An asparagine on a short strand, with two acidic residues just before it and three hydrophobic ones just after, marks the site studied here. The target is a bacterial DUF4160 domain-containing protein, and the binder is a nanobody.

Target sequence: MCGTISLGKLKKSGYIFITWIGDHDPYHVHIFKDGKEIAKYNLEDNVVIKGKINNKILKAIAELRKEKRL

Starting nanobody: EVQLVESGGGLVRAGGSLRLSCAASLRTSGFEIQSMGWFRQDPGKEREFVAAIGIRRGRTSYPDSVKGRFTISKDNARNAVYLQMNNLKPEDTAVYYCAVIVFDLVNPPPYLYWGQGTQVTVSS

The predicted pose of the binder on its target:
Amino acid sequence: MCGTISLGKLKKSGYIFITWIGDHDPYHVHIFKDGKEIAKYNLEDNVVIKGKINNKILKAIAELRKEKRL
Amino acid sequence: EVQLVESGGGLVRAGGSLRLSCAASLRTSGFEIQSMGWFRQDPGKEREFVAAIGIRRGRTSYPDSVKGRFTISKDNARNAVYLQMNNLKPEDTAVYYCAVIVFDLVNPPPYLYWGQGTQVTVSS
Repeated sequence: MCGTISLGKLKKSGYIFITWIGDHDPYHVHIFKDGKEIAKYNLEDNVVIKGKINNKILKAIAELRKEKRL
Repeated sequence: EVQLVESGGGLVRAGGSLRLSCAASLRTSGFEIQSMGWFRQDPGKEREFVAAIGIRRGRTSYPDSVKGRFTISKDNARNAVYLQMNNLKPEDTAVYYCAVIVFDLVNPPPYLYWGQGTQVTVSS
């Protein structure tokens, strides 16, 4: 488990964002709605890794970054 | 202010191949394409992720359902991406949509834009 760190749980716009930093993975976020993981998003390259995104999710991510919480 | 032009869809027998193309046209300066990708949609369902590529570093992602059969690639000079679809199966039948994530370099937030879609039909 070396290099795997959960940076906490962020709530925005009805989604839950859980960030994770690993030795072999880019900085990315897991996105949850109603307790279900719906997507993974690469924050370094701004590209979808898995799942479904929309403009509401992208706006929430941008707001969390502006607030320095991502 | 982003236009997406998709091509390459069609009818193919199971086991065959198709290559989808998508070119992004930026009408004004100050925007930067971050990533491009493909989603597909069955009638009455939500769009399903198929492939994505980060424009800067070329990092790709695929769901297990298409890994090893589909390959996304990019041409940065043309702001274009391609989806090579091999060993096609009837369950790959769908409308395939090009998608792009664009940042306004002056005033975020980012935006996800969609193409009009191209039909892929795989017959038995």

Every structure here is predicted, and every binding outcome is inferred from those predictions, with nothing measured. Residues are numbered sequentially along each chain, not by an antibody scheme. Each step mutates the template, meaning the best design so far.

What happens when A52L/S61Y enlarges two small CDR2 residues? Computed binding goes down sharply. In the template, binder Ala52 grazes target Val47 and Val48, while binder Ser61 rests against target Ile49. The mutant has no reliable placement on the target. A hydrophobic strand can reward larger side chains, but there may be too little room for them here.

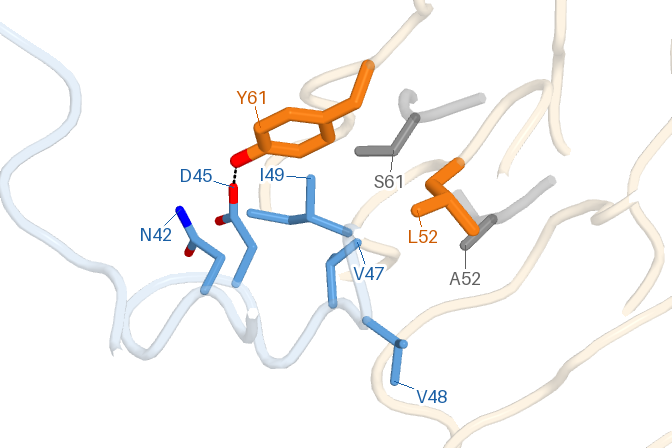
A52L/S61Y is shown near target Val47, Val48 and Ile49, with old side chains gray, new ones orange and target residues blue. The close-ups each come from a single predicted structure, whose polar contacts are dashed; the description keeps to bonds found in a majority of the models.

How does the chemically modest pair Q34E/L112I fare? It is computed to be strongly unfavorable. Binder Gln34 hydrogen-bonds to target Asn46, and binder Leu112 lies against target Ile53 while its backbone bonds to target Asn55. One mutation adds a charge and the other moves a branch closer to the backbone. No convincing complex emerges, and this step cannot separate their effects.

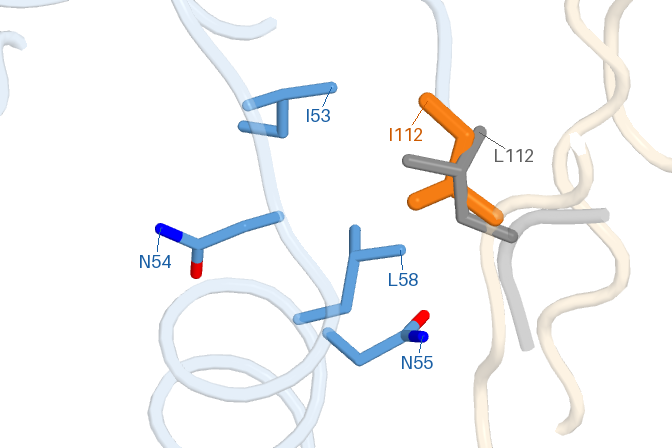
L112I is shown beside target Ile53, Asn54, Asn55 and Leu58.

What does S35N, one polar residue for another in CDR1, do alone? Computed binding drops steeply. Binder Ser35 hydrogen-bonds to the backbone of target Asn46 and sits against target Val47, whereas the mutant finds no dependable pose. A bond to backbone demands a precise distance, and the longer amide probably cannot fit where the hydroxyl does.

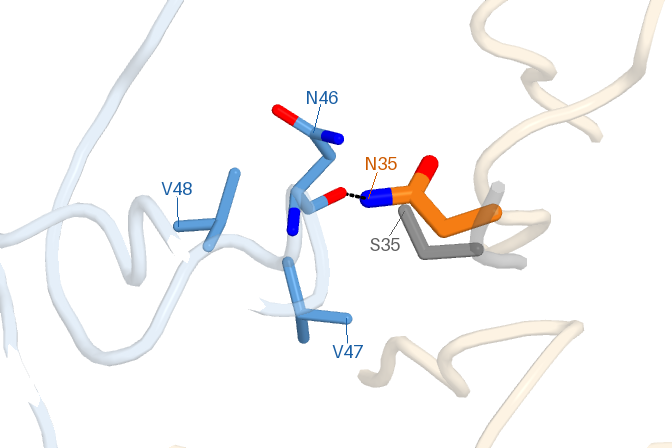
S35N is shown with target Asn46, Val47 and Val48.

What comes of P108E in CDR3? Computed binding goes up, and this design becomes the template. Neither proline nor glutamate makes a lasting contact with the target, so the contacts do not explain the gain. A freer loop backbone, or distant attraction to the target's lysines and arginines, might contribute.

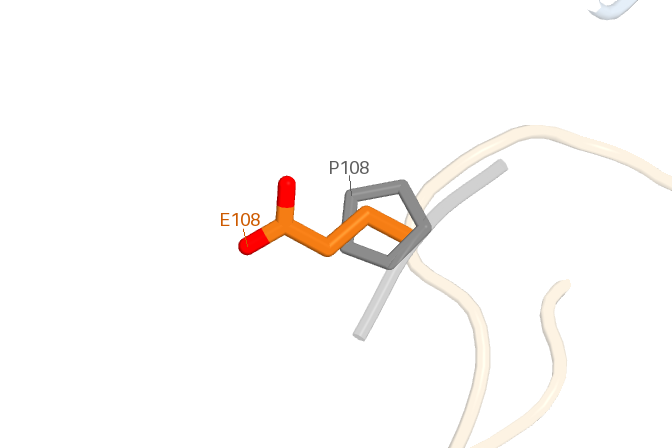
P108E is shown with no target residue close enough to draw.

How does CDR2 respond to A52P/I53F/R56Y? The combination is computed to be highly unfavorable. Binder Ala52 and Ile53 only brush the target strand around Val47, and binder Arg56 brushes target Glu44. The mutant cannot be placed with confidence. Proline may distort the backbone, or the new rings may crowd their neighbors.

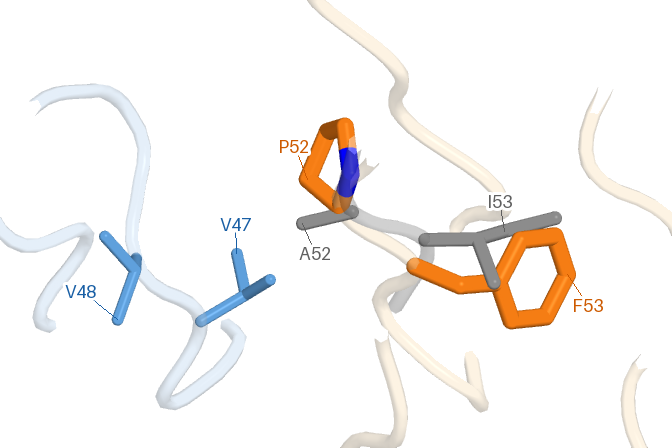
A52P and I53F are shown near target Val47 and Val48.

What follows from S35D/R59K/Y111W, which touches every CDR? Computed binding falls far below the template's. Beforehand, binder Ser35 bonds to the backbone of target Asn46, and binder Arg59 and Tyr111 lean on target Pro26 and Asn55, respectively. Afterward there is no trustworthy pose. Aspartate is about the size of the asparagine tried earlier, which makes position 35 a plausible but unproven cause.

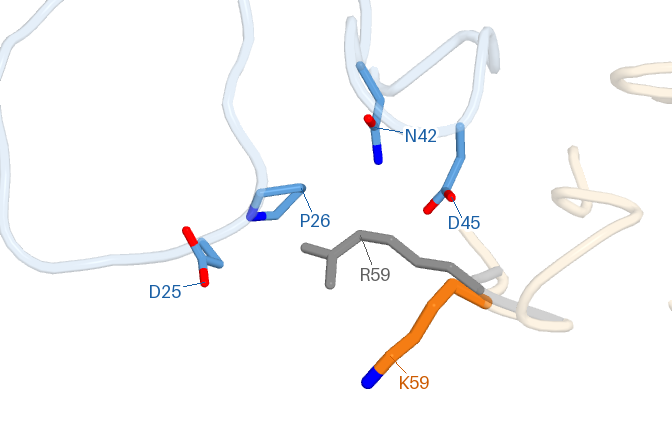
R59K, laid onto the earlier design's pose, is shown with target Asp25, Pro26, Asn42 and Asp45.

Where does Q34Y/G54V/L112S lead? Computed binding goes down a long way. The step replaces the binder amide that bonds to target Asn46, enlarges a glycine next to target Val47, and shrinks the leucine that covers target Ile53. Crowding or lost hydrophobic contact could each explain why no clear complex is predicted.

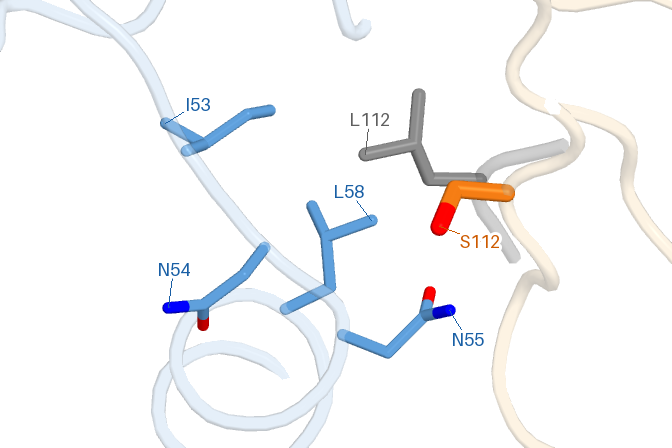
L112S, overlaid on the earlier design's pose, is shown with target Ile53, Asn54, Asn55 and Leu58.

What if I53V/G54I shifts bulk between neighbors? This is computed to be very unfavorable. Both binder residues lightly touch target Val47 in the template, and the mutant has no settled pose. Both replacements of binder Gly54 add a branched side chain, hinting that space or backbone freedom matters there, although neither is tested alone.

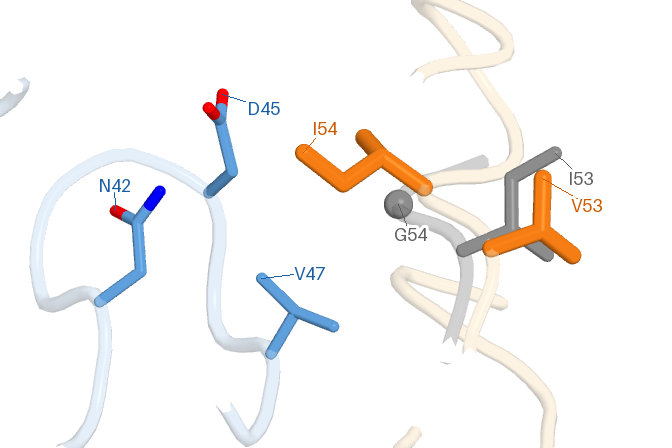
I53V/G54I is shown near target Asn42, Asp45 and Val47.

What is the effect of R56Y/Y111P? Computed binding declines heavily. Binder Arg56 is just within reach of target Glu44, and binder Tyr111 lies on target Asn55. The mutant lacks a credible placement, perhaps because it gives up a positive charge near acidic residues, or because proline removes the aromatic ring and constrains CDR3.

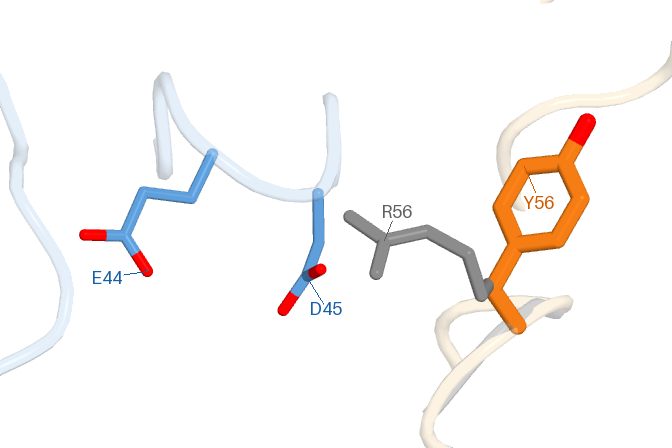
R56Y, laid onto the earlier design's pose, is shown with target Glu44 and Asp45.

How do the larger side chains of S61M/P109Y perform? They are computed to be strongly unfavorable, though the complex can still be modelled. Binder Met61 meets target Asn42 and Val47 in place of Ile49, and binder Tyr109 only skims target Lys59, Glu63 and Lys66, where proline skimmed Ala62.

Other contacts shift too. Binder Arg59 gains a salt bridge to target Asp25, but binder Gln34 loses its hydrogen bond to target Asn46, and binder Phe49 leaves target Val48. The added bulk seems to push the nanobody out of register, so new contacts need not mean a better fit.

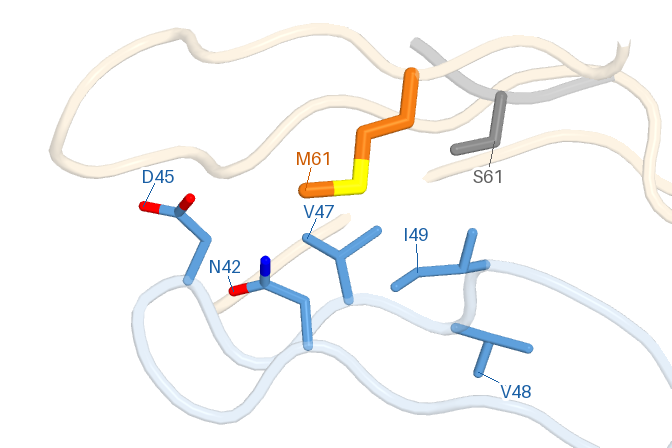
S61M is shown with target Asn42, Asp45, Val47, Val48 and Ile49.

What does a more polar ring, F103H, bring? Computed binding stays about level, and the template is kept. Binder Phe103 rests on target Asn46, while histidine holds no steady contact. Elsewhere, binder Tyr111 gains a hydrogen bond to target Asn55. Either the changes offset each other or the phenyl contact is worth little.

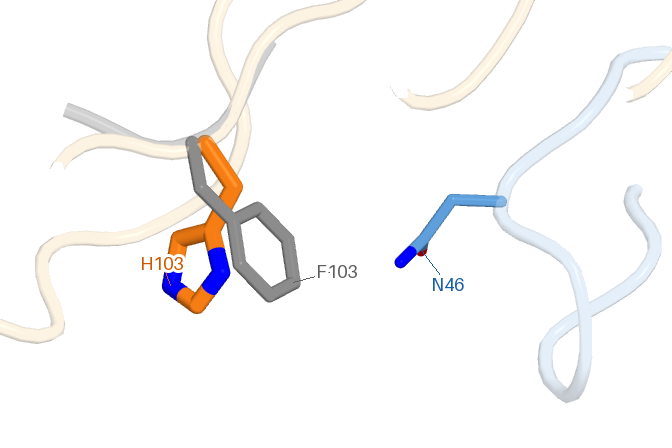
F103H is shown beside target Asn46.

What happens when R59N removes a positive charge? Computed binding is essentially unchanged, so the template keeps arginine. Binder position 59 trades contact with target Pro26 for a hydrogen bond to target Asp45, and binder Arg57 loses its salt bridge to target Glu44. A neutral hydrogen-bond donor apparently serves about as well beside this acidic loop.

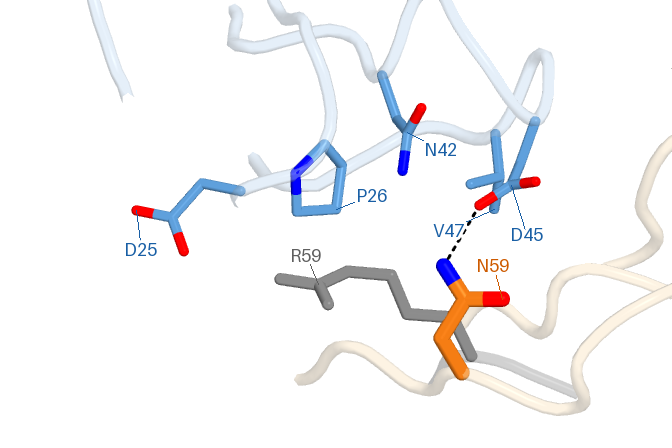
R59N is shown with target Asp25, Pro26, Asn42, Asp45 and Val47.

How does I101T play out in CDR3? Computed binding goes down sharply. Binder Ile101 presses against target Tyr41, and with threonine no reliable complex is predicted. Threonine keeps the branching but is smaller and polar, which suggests that this position needs hydrophobic bulk.

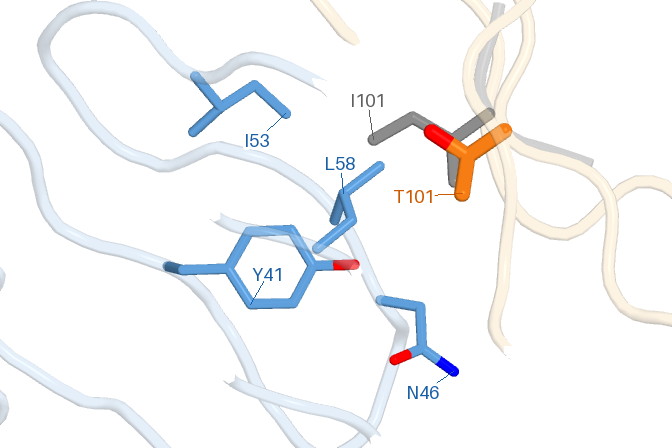
I101T is shown with target Tyr41, Asn46, Ile53 and Leu58.

And S61L by itself? It is computed to be highly unfavorable. Leucine looks like a natural partner for target Ile49, which binder Ser61 touches, yet the mutant has no convincing pose. This isolates what the tyrosine and methionine variants hinted at: position 61 probably has room only for a small side chain.

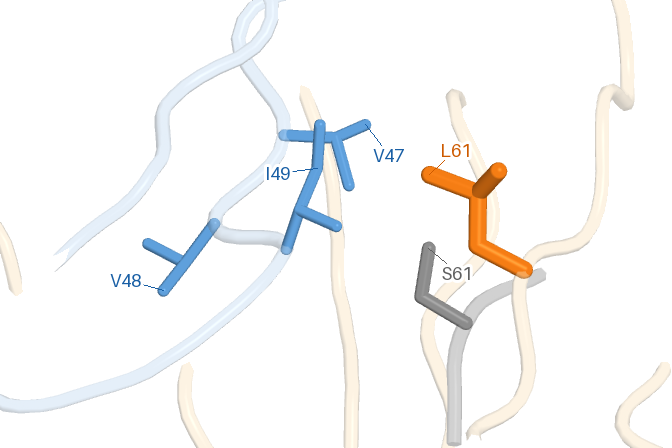
S61L is shown near target Val47, Val48 and Ile49.

What results when F103L/V106A trims two CDR3 side chains? The pair is computed to be favorable and joins Glu108 in the template. Binder Leu103 gives up the ring's contact with target Asn46, and position 106 has no persistent contact before or after. The contacts leave this gain unexplained, and neither mutation can take the credit alone.

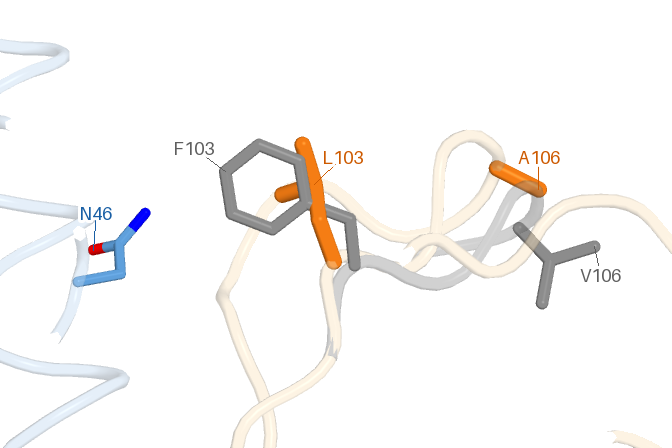
F103L/V106A is shown with target Asn46.

How does this template take R59F/Y111F/L112D? Computed binding falls steeply. Here binder Arg59 forms salt bridges with target Asp25 and Asp45, which phenylalanine cannot do. Binder Tyr111 loses its hydroxyl near target Asn55, and a charge replaces the leucine against target Ile53. No dependable pose remains, and the chemical mismatches at 59 and 112 are both reasonable suspects.

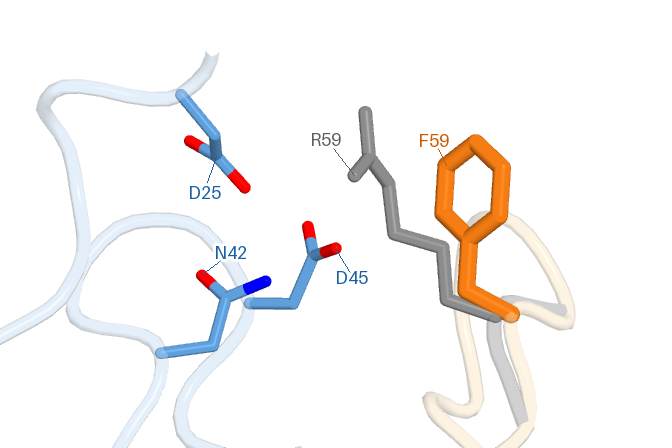
R59F, overlaid on the earlier design's pose, is shown with target Asp25, Asn42 and Asp45.

What about Q34E/P109D/P110L, which adds two acids and removes two prolines? Computed binding goes up, and all three enter the template. Binder Glu34 keeps the hydrogen bond to target Asn46. Binder Asp109 exchanges proline's contact with target Ala62 for a salt bridge to target Lys66, and binder Leu110 settles against target Asn46 and Leu58, which proline only grazed.

Nearby, binder Asn107 gains a backbone hydrogen bond to target Lys66, binder Leu112 reaches target Asn54, and binder Ile101 moves from target Tyr41 to Leu58. Binder Phe39 and Tyr111 lose their contacts with target Lys52 and Asn55. A closer match between CDR3 and the target helix is a likely explanation, though no mutation is isolated. Since Glu34 is tolerated here, L112I becomes the likelier cause of the earlier Q34E/L112I loss, albeit in a different background.

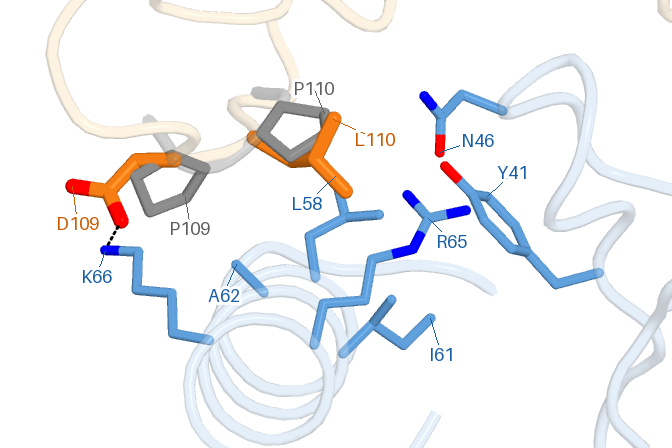
P109D and P110L are shown with target residues including Asn46, Leu58, Ala62 and Lys66.

The best design overall carries Q34E/F103L/V106A/P108E/P109D/P110L. Its computed binding is far above that of the start, and its interface is predicted with confidence.

Final sequence: EVQLVESGGGLVRAGGSLRLSCAASLRTSGFEIESMGWFRQDPGKEREFVAAIGIRRGRTSYPDSVKGRFTISKDNARNAVYLQMNNLKPEDTAVYYCAVIVLDLANEDLYLYWGQGTQVTVSS

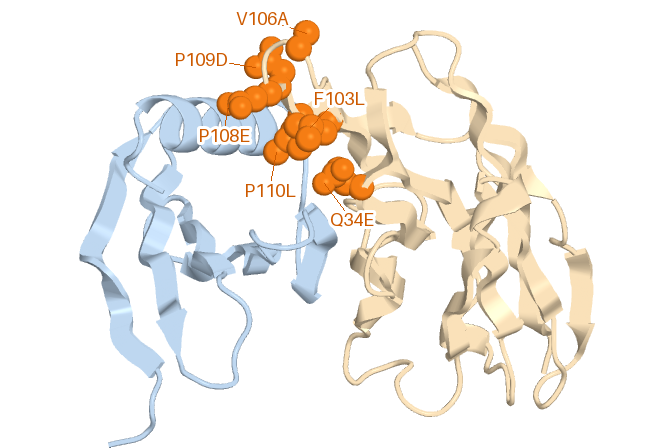
The whole final complex is shown with the target pale blue, the binder pale orange and the side chains that differ from the start as orange spheres.

Along the target strand from Asn46 to Ile49, the predictions favor a close fit made by small binder residues: serine at 35 and 61 and, less certainly, alanine at 52 and glycine at 54. Glutamine or glutamate at binder position 34 supplies a hydrogen bond to target Asn46. The binder's framework residues Phe49 and Glu46 cover the strand and pair with target Lys52, respectively, though neither is varied. Facing target Glu44 and Asp45, the modelled interface uses binder arginines at 56, 57 and 59, with asparagine also acceptable at 59.

Toward target Ile53 and Leu58, the predictions favor hydrophobic CDR3 side chains, namely isoleucine at 101 and leucine at 110 and 112, in a loop with acids at 108 and 109, the latter reaching target Lys66. They argue against enlarging binder positions 35 or 61 and against making 101 small and polar. On the weaker evidence of combined mutations, they also argue against adding bulk at binder positions 52 to 54 or replacing Leu112.